# Side-chain swaps in a minibinder against a Eubacterium YgiT-type zinc finger protein

The binder covered a strand edge on the Eubacterium YgiT-type zinc finger domain-containing protein, along with a neighbouring patch of phenylalanine and proline side chains and its polar rim. All structures were computed rather than measured, and every effect on binding reflects how a structure prediction model judged the interface.

Target: MELKMTFCPFCQEKHEVELRWENEQYRFDEIVVVYPKAVYYCDRTNNEFVSAGLESDNEEAAYRAYLDQHGRVVADDFEENIVYEEL

Starting binder, 91 residues: MSRRLRRKILREVAKVLYLDYGGDLSAKIKIEITVDGYDVIFRNGLDENNNIDPNTHNLLIMKGKRVILFELPIRVVRKAIKEAKEEILSQ

Here is the predicted structure of the unmutated complex.
Amino acid sequence: MELKMTFCPFCQEKHEVELRWENEQYRFDEIVVVYPKAVYYCDRTNNEFVSAGLESDNEEAAYRAYLDQHGRVVADDFEENIVYEEL
Amino acid sequence: MSRRLRRKILREVAKVLYLDYGGDLSAKIKIEITVDGYDVIFRNGLDENNNIDPNTHNLLIMKGKRVILFELPIRVVRKAIKEAKEEILSQ
């Protein structure tokens, strides 16, 4: 269990939240990949959120997963075509 | 989240900071708006003792289950207010 002290938007205060990884789909136009999404989990409310840093890390991880399967593409515009889906 | 959408959201928040708060970041701030279907909350940041931290602000962006927290240093917020002011005054 990895804990982090951060502002929790659900409790509106700083407290420890759990860093978790969950498999999530990421769509690059017609191609869907699965990547390990990192989230902060608040056990007081049973809700999850990401920080700006985790959001960036998750986008990079999804792009890495795409490149590993399909080769390199220019990534600047991929975010606008992204559709998040559950596995 | 696209860089364009993040910039748009921060600009809309900064317009409210200018128009409703006079750009006074020492005030107790809570802004709730909707931008392009995203719910946005902007508030003072907190220190480790949960007191208001005058040097940071929290920008929360939400849509459905998607919840993203940006902890913004005051220099970023001040720049956004300056740019929003310039836009408003040029109209």

The binder's fourth strand paired with the backbone of target Val50 and Ala52, while its side chains met target Phe7, Phe10 and Phe49. Each round altered the parent, meaning the best binder so far, and swaps were kept only where stated.

## Round 1: Arg66 to Tyr

Swapping Arg66 to Tyr had a positive predicted effect, and the variant became the parent. On the fourth strand, arginine had formed a salt bridge with target Glu55. Tyrosine both hydrogen-bonded to that glutamate and lay against it, and binder Ile68 gained contact with target Ser51. The ring's added packing may have outweighed the lost charge pair.

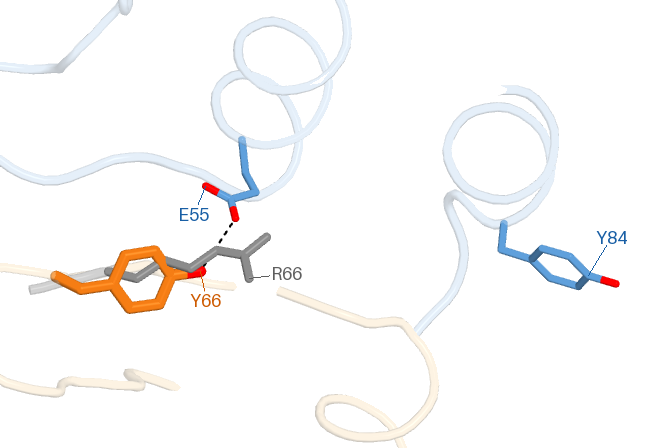
Arg66 to Tyr near target Glu55 and Tyr84, with the old side chain gray, the new one orange and target residues blue. Dashes in these pictures mark polar contacts in a single prediction; the description keeps to bonds found in a majority of the models.

## Round 2: Asn50 to His, Val76 to Phe

With Asn50 to His and Val76 to Phe, computed binding went down sharply. The loop asparagine had touched target Glu13 and Lys14 and hydrogen-bonded to the latter's backbone, while Val76, in the second helix, lay off the interface. The model could not place the variant reliably, and either larger side chain could have been responsible.

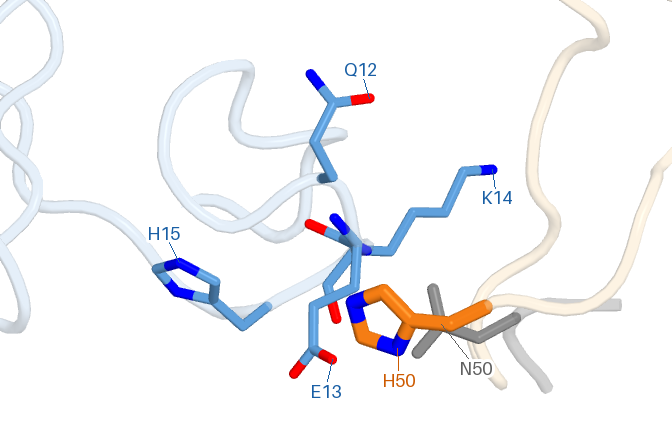
Asn50 to His, overlaid on the parent's pose, with target Gln12, Glu13, Lys14 and His15.

## Round 3: Glu48 to Arg, Phe70 to Tyr

The variant carrying Glu48 to Arg and Phe70 to Tyr ranked worse. Loop position 48 still grazed target Lys14, and the fourth-strand ring still rested on target Ala52. Repulsion between arginine and lysine is plausible, but the contacts showed no cause.

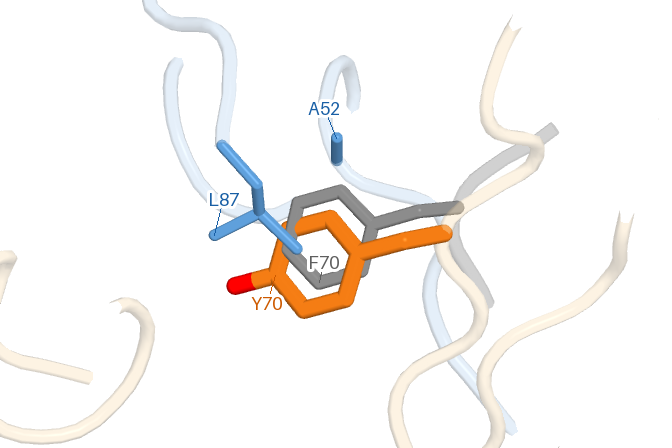
Phe70 to Tyr beside target Ala52 and Leu87.

## Round 4: Met1 to Lys, Phe70 to Met

Met1 to Lys with Phe70 to Met was expected to reduce affinity. The binder's first residue lost its backbone hydrogen bonds to target Glu55 and Glu59, and Met70 only brushed target Ala52. New contacts apparently fell short of compensating: binder Arg6 formed a salt bridge with target Glu55, and binder Val67 reached target Pro9.

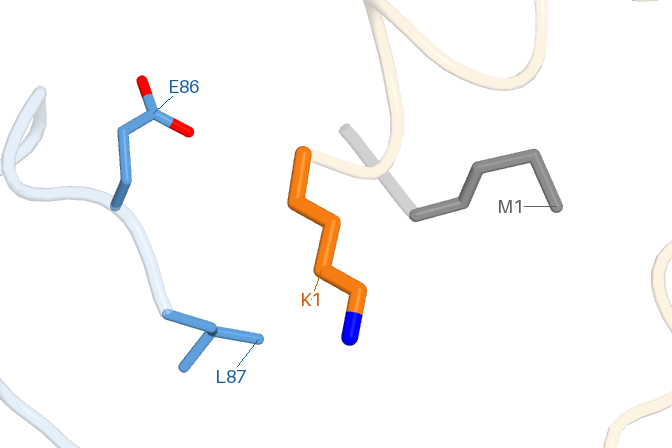
Met1 to Lys near target Glu86 and Leu87, with the parent overlaid on the new pose.

## Round 5: Leu69 to Gly

Leu69 to Gly made the design far less likely to bind, by the model. This fourth-strand leucine had nestled against target Phe7 and Phe49 while its backbone paired with target Val50 and Ala52. No dependable binding mode remained. Glycine probably both removed hydrophobic contact and loosened the pairing strand.

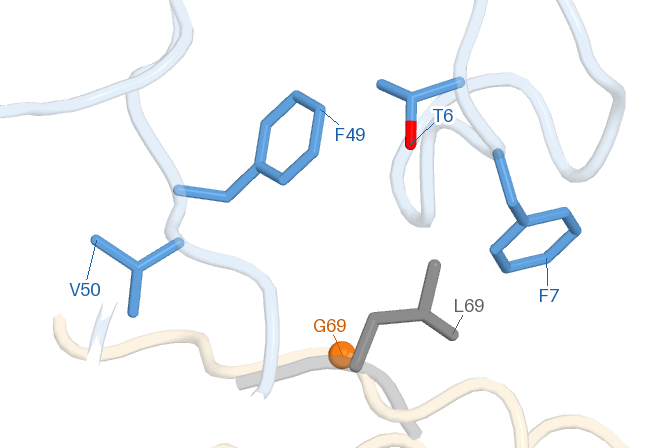
Leu69 to Gly among target Thr6, Phe7, Phe49 and Val50.

## Round 6: Glu71 to His

The predicted effect of Glu71 to His was strongly negative. The glutamate, also on the fourth strand, had only skimmed target Thr6 and Phe7, yet the variant's placement became uncertain. Such light contacts do not explain so large a drop.

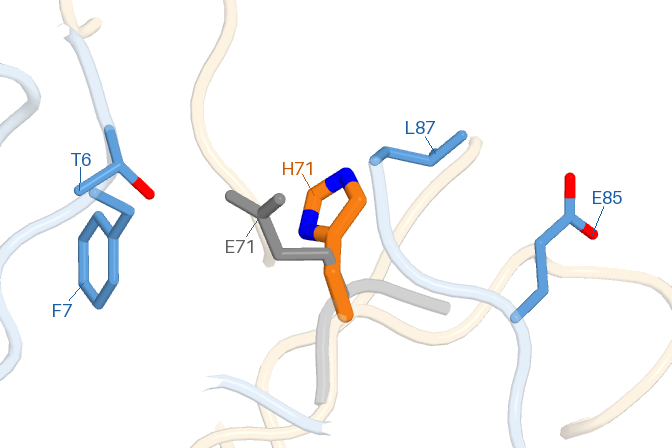
Glu71 to His with target Thr6, Phe7, Glu85 and Leu87.

## Round 7: Arg43 to Pro

Arg43 to Pro ranked far worse. From the second strand, arginine had leaned on target Gln12 and hydrogen-bonded to it. Proline touched target Phe7 instead, and binder Leu46 picked up target Glu13. Besides leaving the glutamine, proline may have distorted the strand, since it lacks a backbone amide hydrogen.

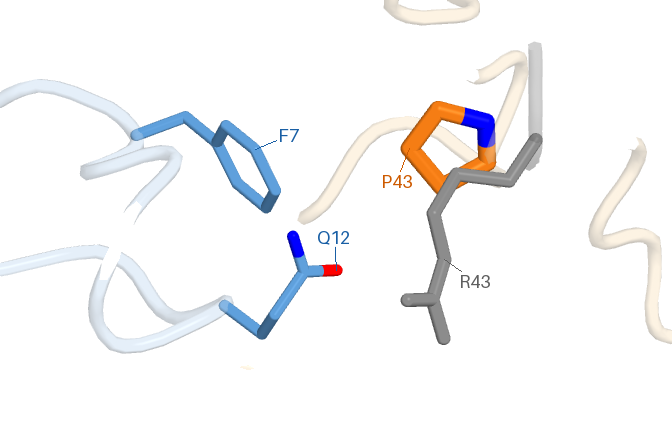
Arg43 to Pro beside target Phe7 and Gln12.

## Round 8: Arg3 to Tyr, Glu71 to Phe

Computed binding fell steeply with Arg3 to Tyr and Glu71 to Phe. Position 3, in the first helix, lost its contact with target Glu80. Binder Phe71 settled against target Phe7 and binder Ile68 reached target Ala52, so extra nonpolar contact did not guarantee a better prediction.

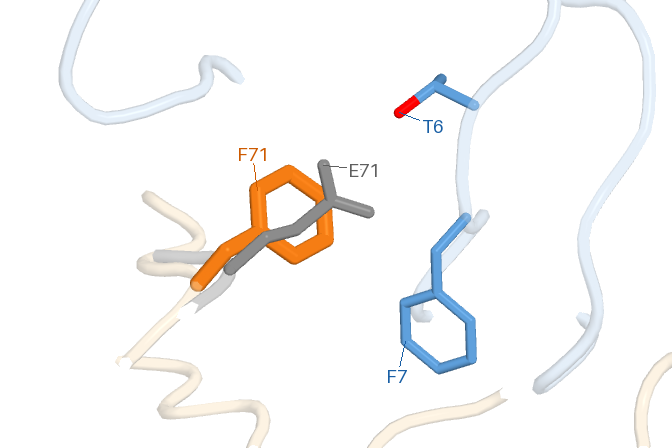
Glu71 to Phe next to target Thr6 and Phe7.

## Round 9: Arg3 to His, Val67 to Leu

Arg3 to His plus Val67 to Leu was expected to reduce affinity greatly. The arginine had touched target Glu80, while the valine had fitted against target Phe10 and Phe49 and paired with the backbone of target Val50. The model found no convincing arrangement for the variant. Compact, beta-branched valine may suit this strand better, though neither swap was tested alone.

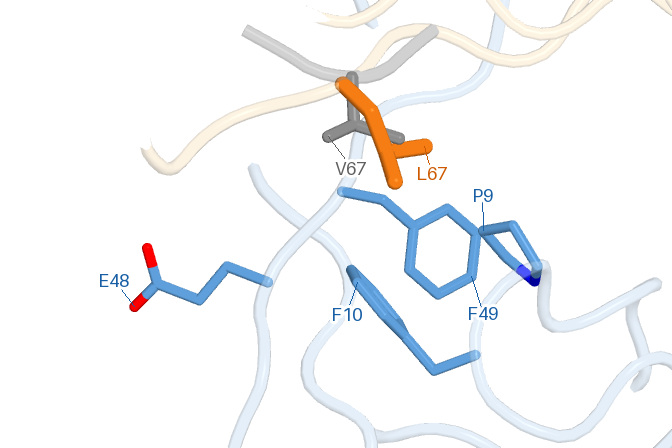
Val67 to Leu among target Pro9, Phe10, Glu48 and Phe49.

## Round 10: Phe70 to Trp, Glu71 to Ile

Together, Phe70 to Trp and Glu71 to Ile ranked far worse. Tryptophan kept the contact with target Ala52, which binder Ile68 also reached, and Ile71 grazed target Thr6 but no longer Phe7. These small differences leave the result unexplained.

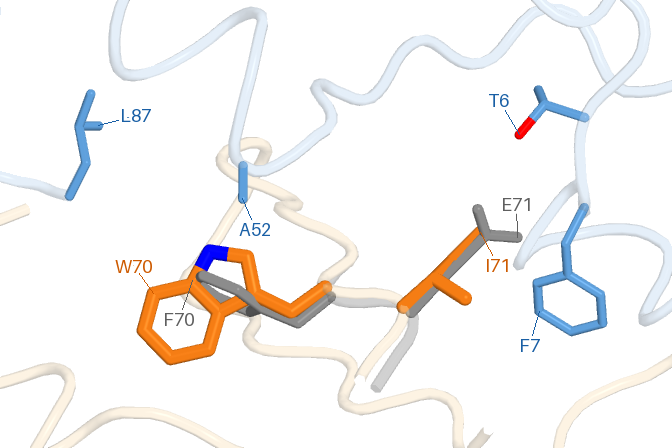
Phe70 to Trp and Glu71 to Ile with target Thr6, Phe7, Ala52 and Leu87.

## Round 11: Asn50 to Gly, Tyr66 to Lys

By the model, Asn50 to Gly with Tyr66 to Lys made binding much less likely. The old side chains had held separate parts of the rim, asparagine at target Glu13 and Lys14 and tyrosine at target Glu55. The new complex was too uncertain to read, but both holds may have weakened.

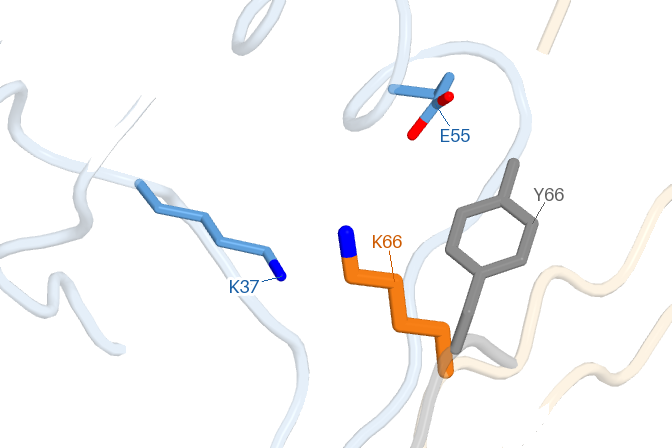
Tyr66 to Lys, overlaid on the parent's pose, near target Lys37 and Glu55.

## Round 12: Leu10 to Pro, Tyr66 to Leu

Leu10 to Pro and Tyr66 to Leu had a negative predicted effect. Position 10 stayed off the interface, although proline could have strained the first helix, and Leu66 lost tyrosine's hold on target Glu55. The binder shifted: its Met1 let go of target Glu55 and Glu59 and its Ile68 left target Ser51, while its Arg43 and Val67 met target Phe7 and Pro9, respectively.

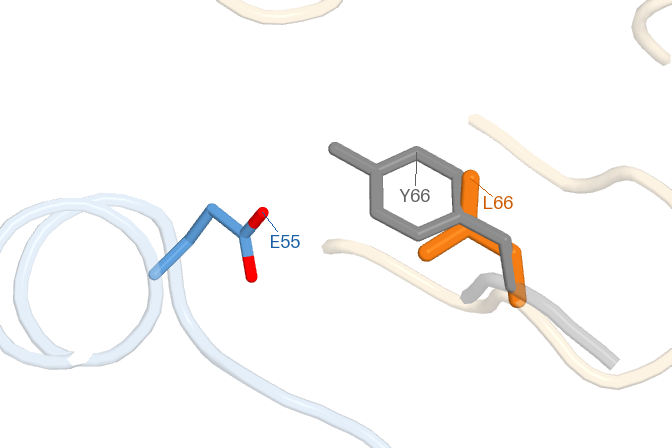
Tyr66 to Leu beside target Glu55.

## Round 13: Met1 to Asn, Phe70 to Lys

After Met1 to Asn and Phe70 to Lys, computed binding went far down. The methionine's backbone had bonded to target Glu55 and Glu59, and the phenylalanine had covered target Ala52. The variant could not be positioned with confidence. A charge may sit poorly against alanine's methyl group, but the terminal swap could also have contributed.

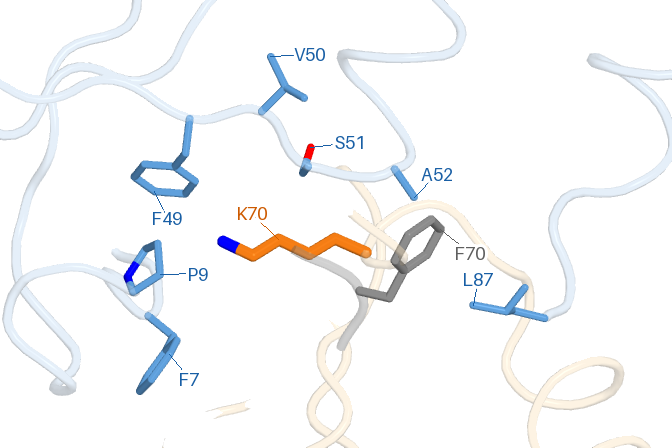
Phe70 to Lys, overlaid on the parent's pose, with target residues including Phe49, Val50, Ser51 and Ala52.

## Round 14: Leu60 to Asp, Val67 to Lys

The pairing of Leu60 to Asp and Val67 to Lys ranked far worse. Leu60, on the third strand, had rested on target Pro9, and Val67 on target Phe10 and Phe49. No trustworthy complex emerged, probably because burying charges against this nonpolar patch is costly.

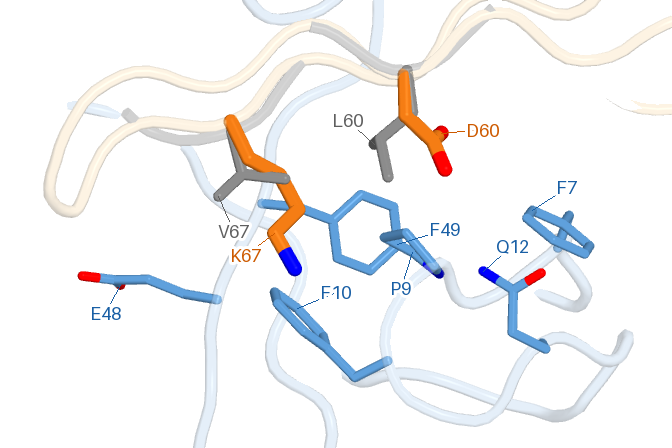
Leu60 to Asp and Val67 to Lys, overlaid on the parent's pose, with target residues including Pro9, Phe10 and Phe49.

## Round 15: Leu46 to Lys, Leu60 to Ile

Leu46 to Lys with Leu60 to Ile was expected to enhance affinity, and both swaps entered the parent. On the second strand, lysine preserved leucine's contact with target Phe7 and its backbone hydrogen bond to target Lys14. Isoleucine stayed on target Pro9, now joined by binder Val67, while binder Met1 lost its bond to target Glu59. The fit around the proline may have tightened, but neither swap can be credited alone.

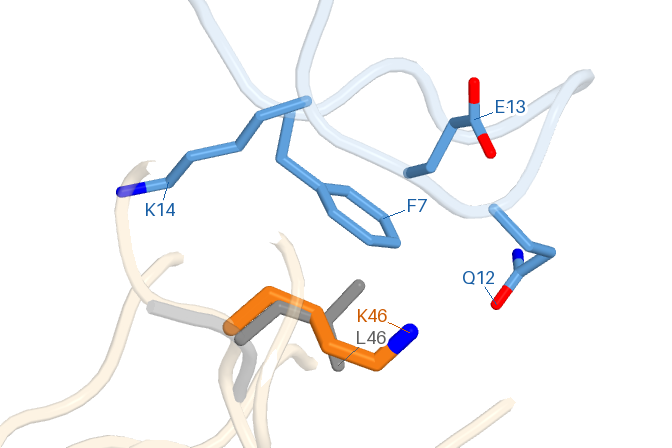
Leu46 to Lys with target Phe7, Gln12, Glu13 and Lys14.

## Round 16: Asp47 to Trp, Leu69 to Trp

For Asp47 to Trp and Leu69 to Trp, the predicted effect was heavily negative. The loop aspartate had only brushed target Lys14, whereas the leucine had sat against target Phe7 and Phe49. The model gave no reliable placement. Tryptophan may be too bulky at position 69 to let the strands pair.

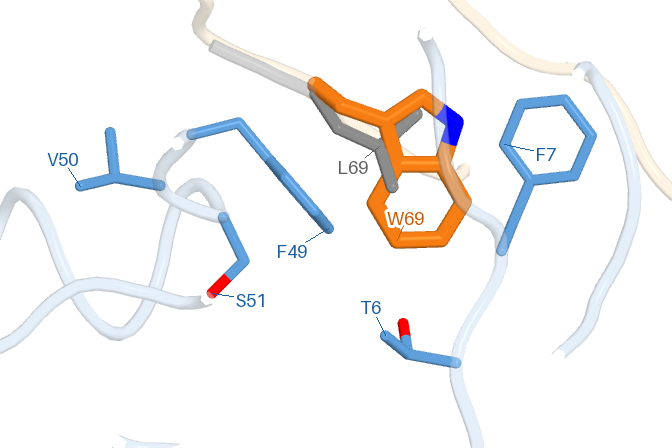
Leu69 to Trp, overlaid on the parent's pose, among target Thr6, Phe7, Phe49, Val50 and Ser51.

## Round 17: Glu71 to Ser

Glu71 to Ser left the design less likely to bind, by the model. In this parent the glutamate had lightly touched target Phe7 and Lys14, and serine made no lasting contact. Loose attraction to the lysine could explain why every variant lacking this acid ranked lower, although no salt bridge was seen.

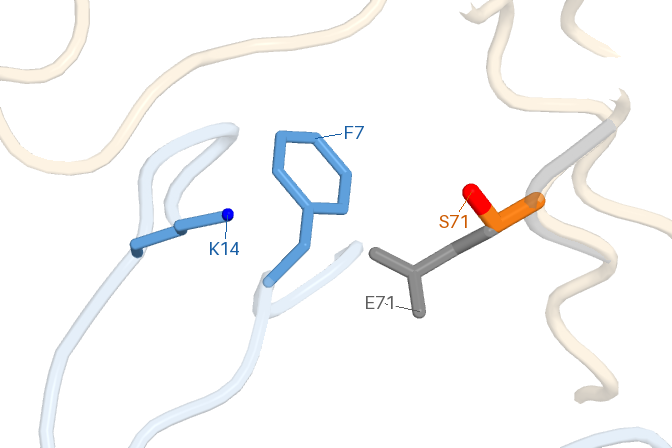
Glu71 to Ser near target Phe7 and Lys14.

## Round 18: Leu19 to Glu, Arg43 to Met

Computed binding went up with Leu19 to Glu and Arg43 to Met, and both were kept. Position 19, in the first helix, remained outside the interface. Methionine traded arginine's hydrogen bond to target Gln12 for packing against target Phe7 and Gln12. Binder Lys30 now bonded to that glutamine, and binder Ile60 reached target Phe7. A flexible nonpolar chain plausibly suits this border of the patch, though its effect was not isolated.

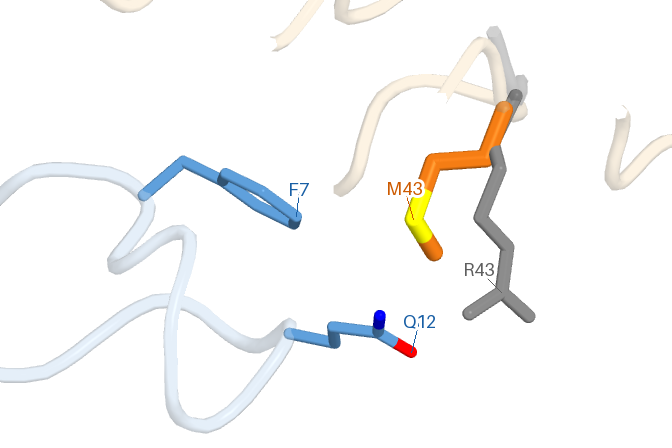
Arg43 to Met beside target Phe7 and Gln12.

## Round 19: Arg3 to Lys

Arg3 to Lys ranked about the same, so the parent was retained. Neither side chain engaged the target consistently, and the swap preserved the helix's charge.

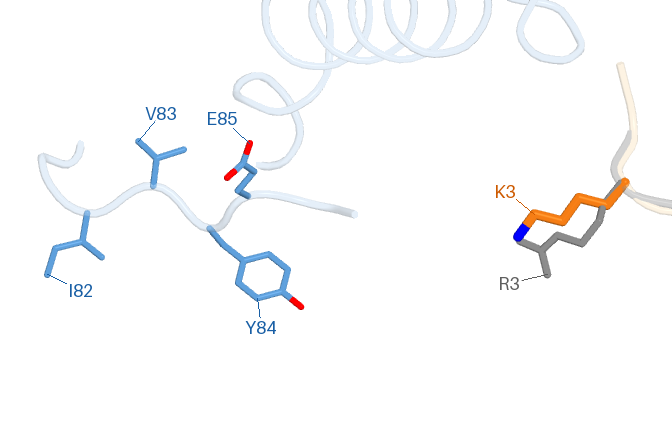
Arg3 to Lys with target Ile82, Val83, Tyr84 and Glu85.

## The design with Glu19, Met43, Lys46, Ile60 and Tyr66

The best design came from round 18 and carried Leu19 to Glu, Arg43 to Met, Leu46 to Lys, Leu60 to Ile and Arg66 to Tyr. It ranked far better than the start, with a confidently predicted interface.

Final binder: MSRRLRRKILREVAKVLYEDYGGDLSAKIKIEITVDGYDVIFMNGKDENNNIDPNTHNLIIMKGKYVILFELPIRVVRKAIKEAKEEILSQ

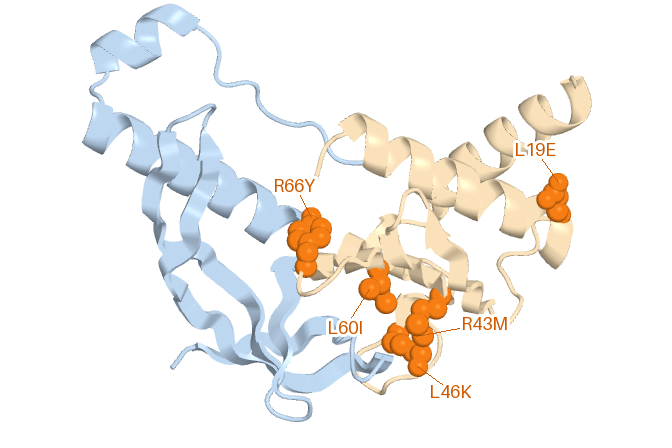
The whole final complex, with the target pale blue, the binder pale orange and side chains that differ from the start as orange spheres.

## What this target wants from a binder

The predictions favored a binder strand paired with target Val50 and Ala52, with medium-sized aliphatic side chains at positions 67 and 69 facing the phenylalanines. Binder Ile68 and Phe70 covered target Val50 to Ala52, while nonpolar Ile60 and Met43 extended the cover over target Pro9 and Phe7.

At the rim, they favored tyrosine at position 66 to pack and hydrogen-bond with target Glu55, the only gain traced to a single swap. Target Lys14 was held by the binder's Lys46 backbone, its Asn50 and a salt bridge from its Glu48. Glutamate was also preferred at binder position 71, despite its sparse contacts.

The predictions argued against glycine at binder position 69 and proline at 43. Less certainly, because those swaps came in pairs, they disfavored charges at 60 and 67, extra bulk at 67 and 69, and replacing Met1, Asn50 or Phe70.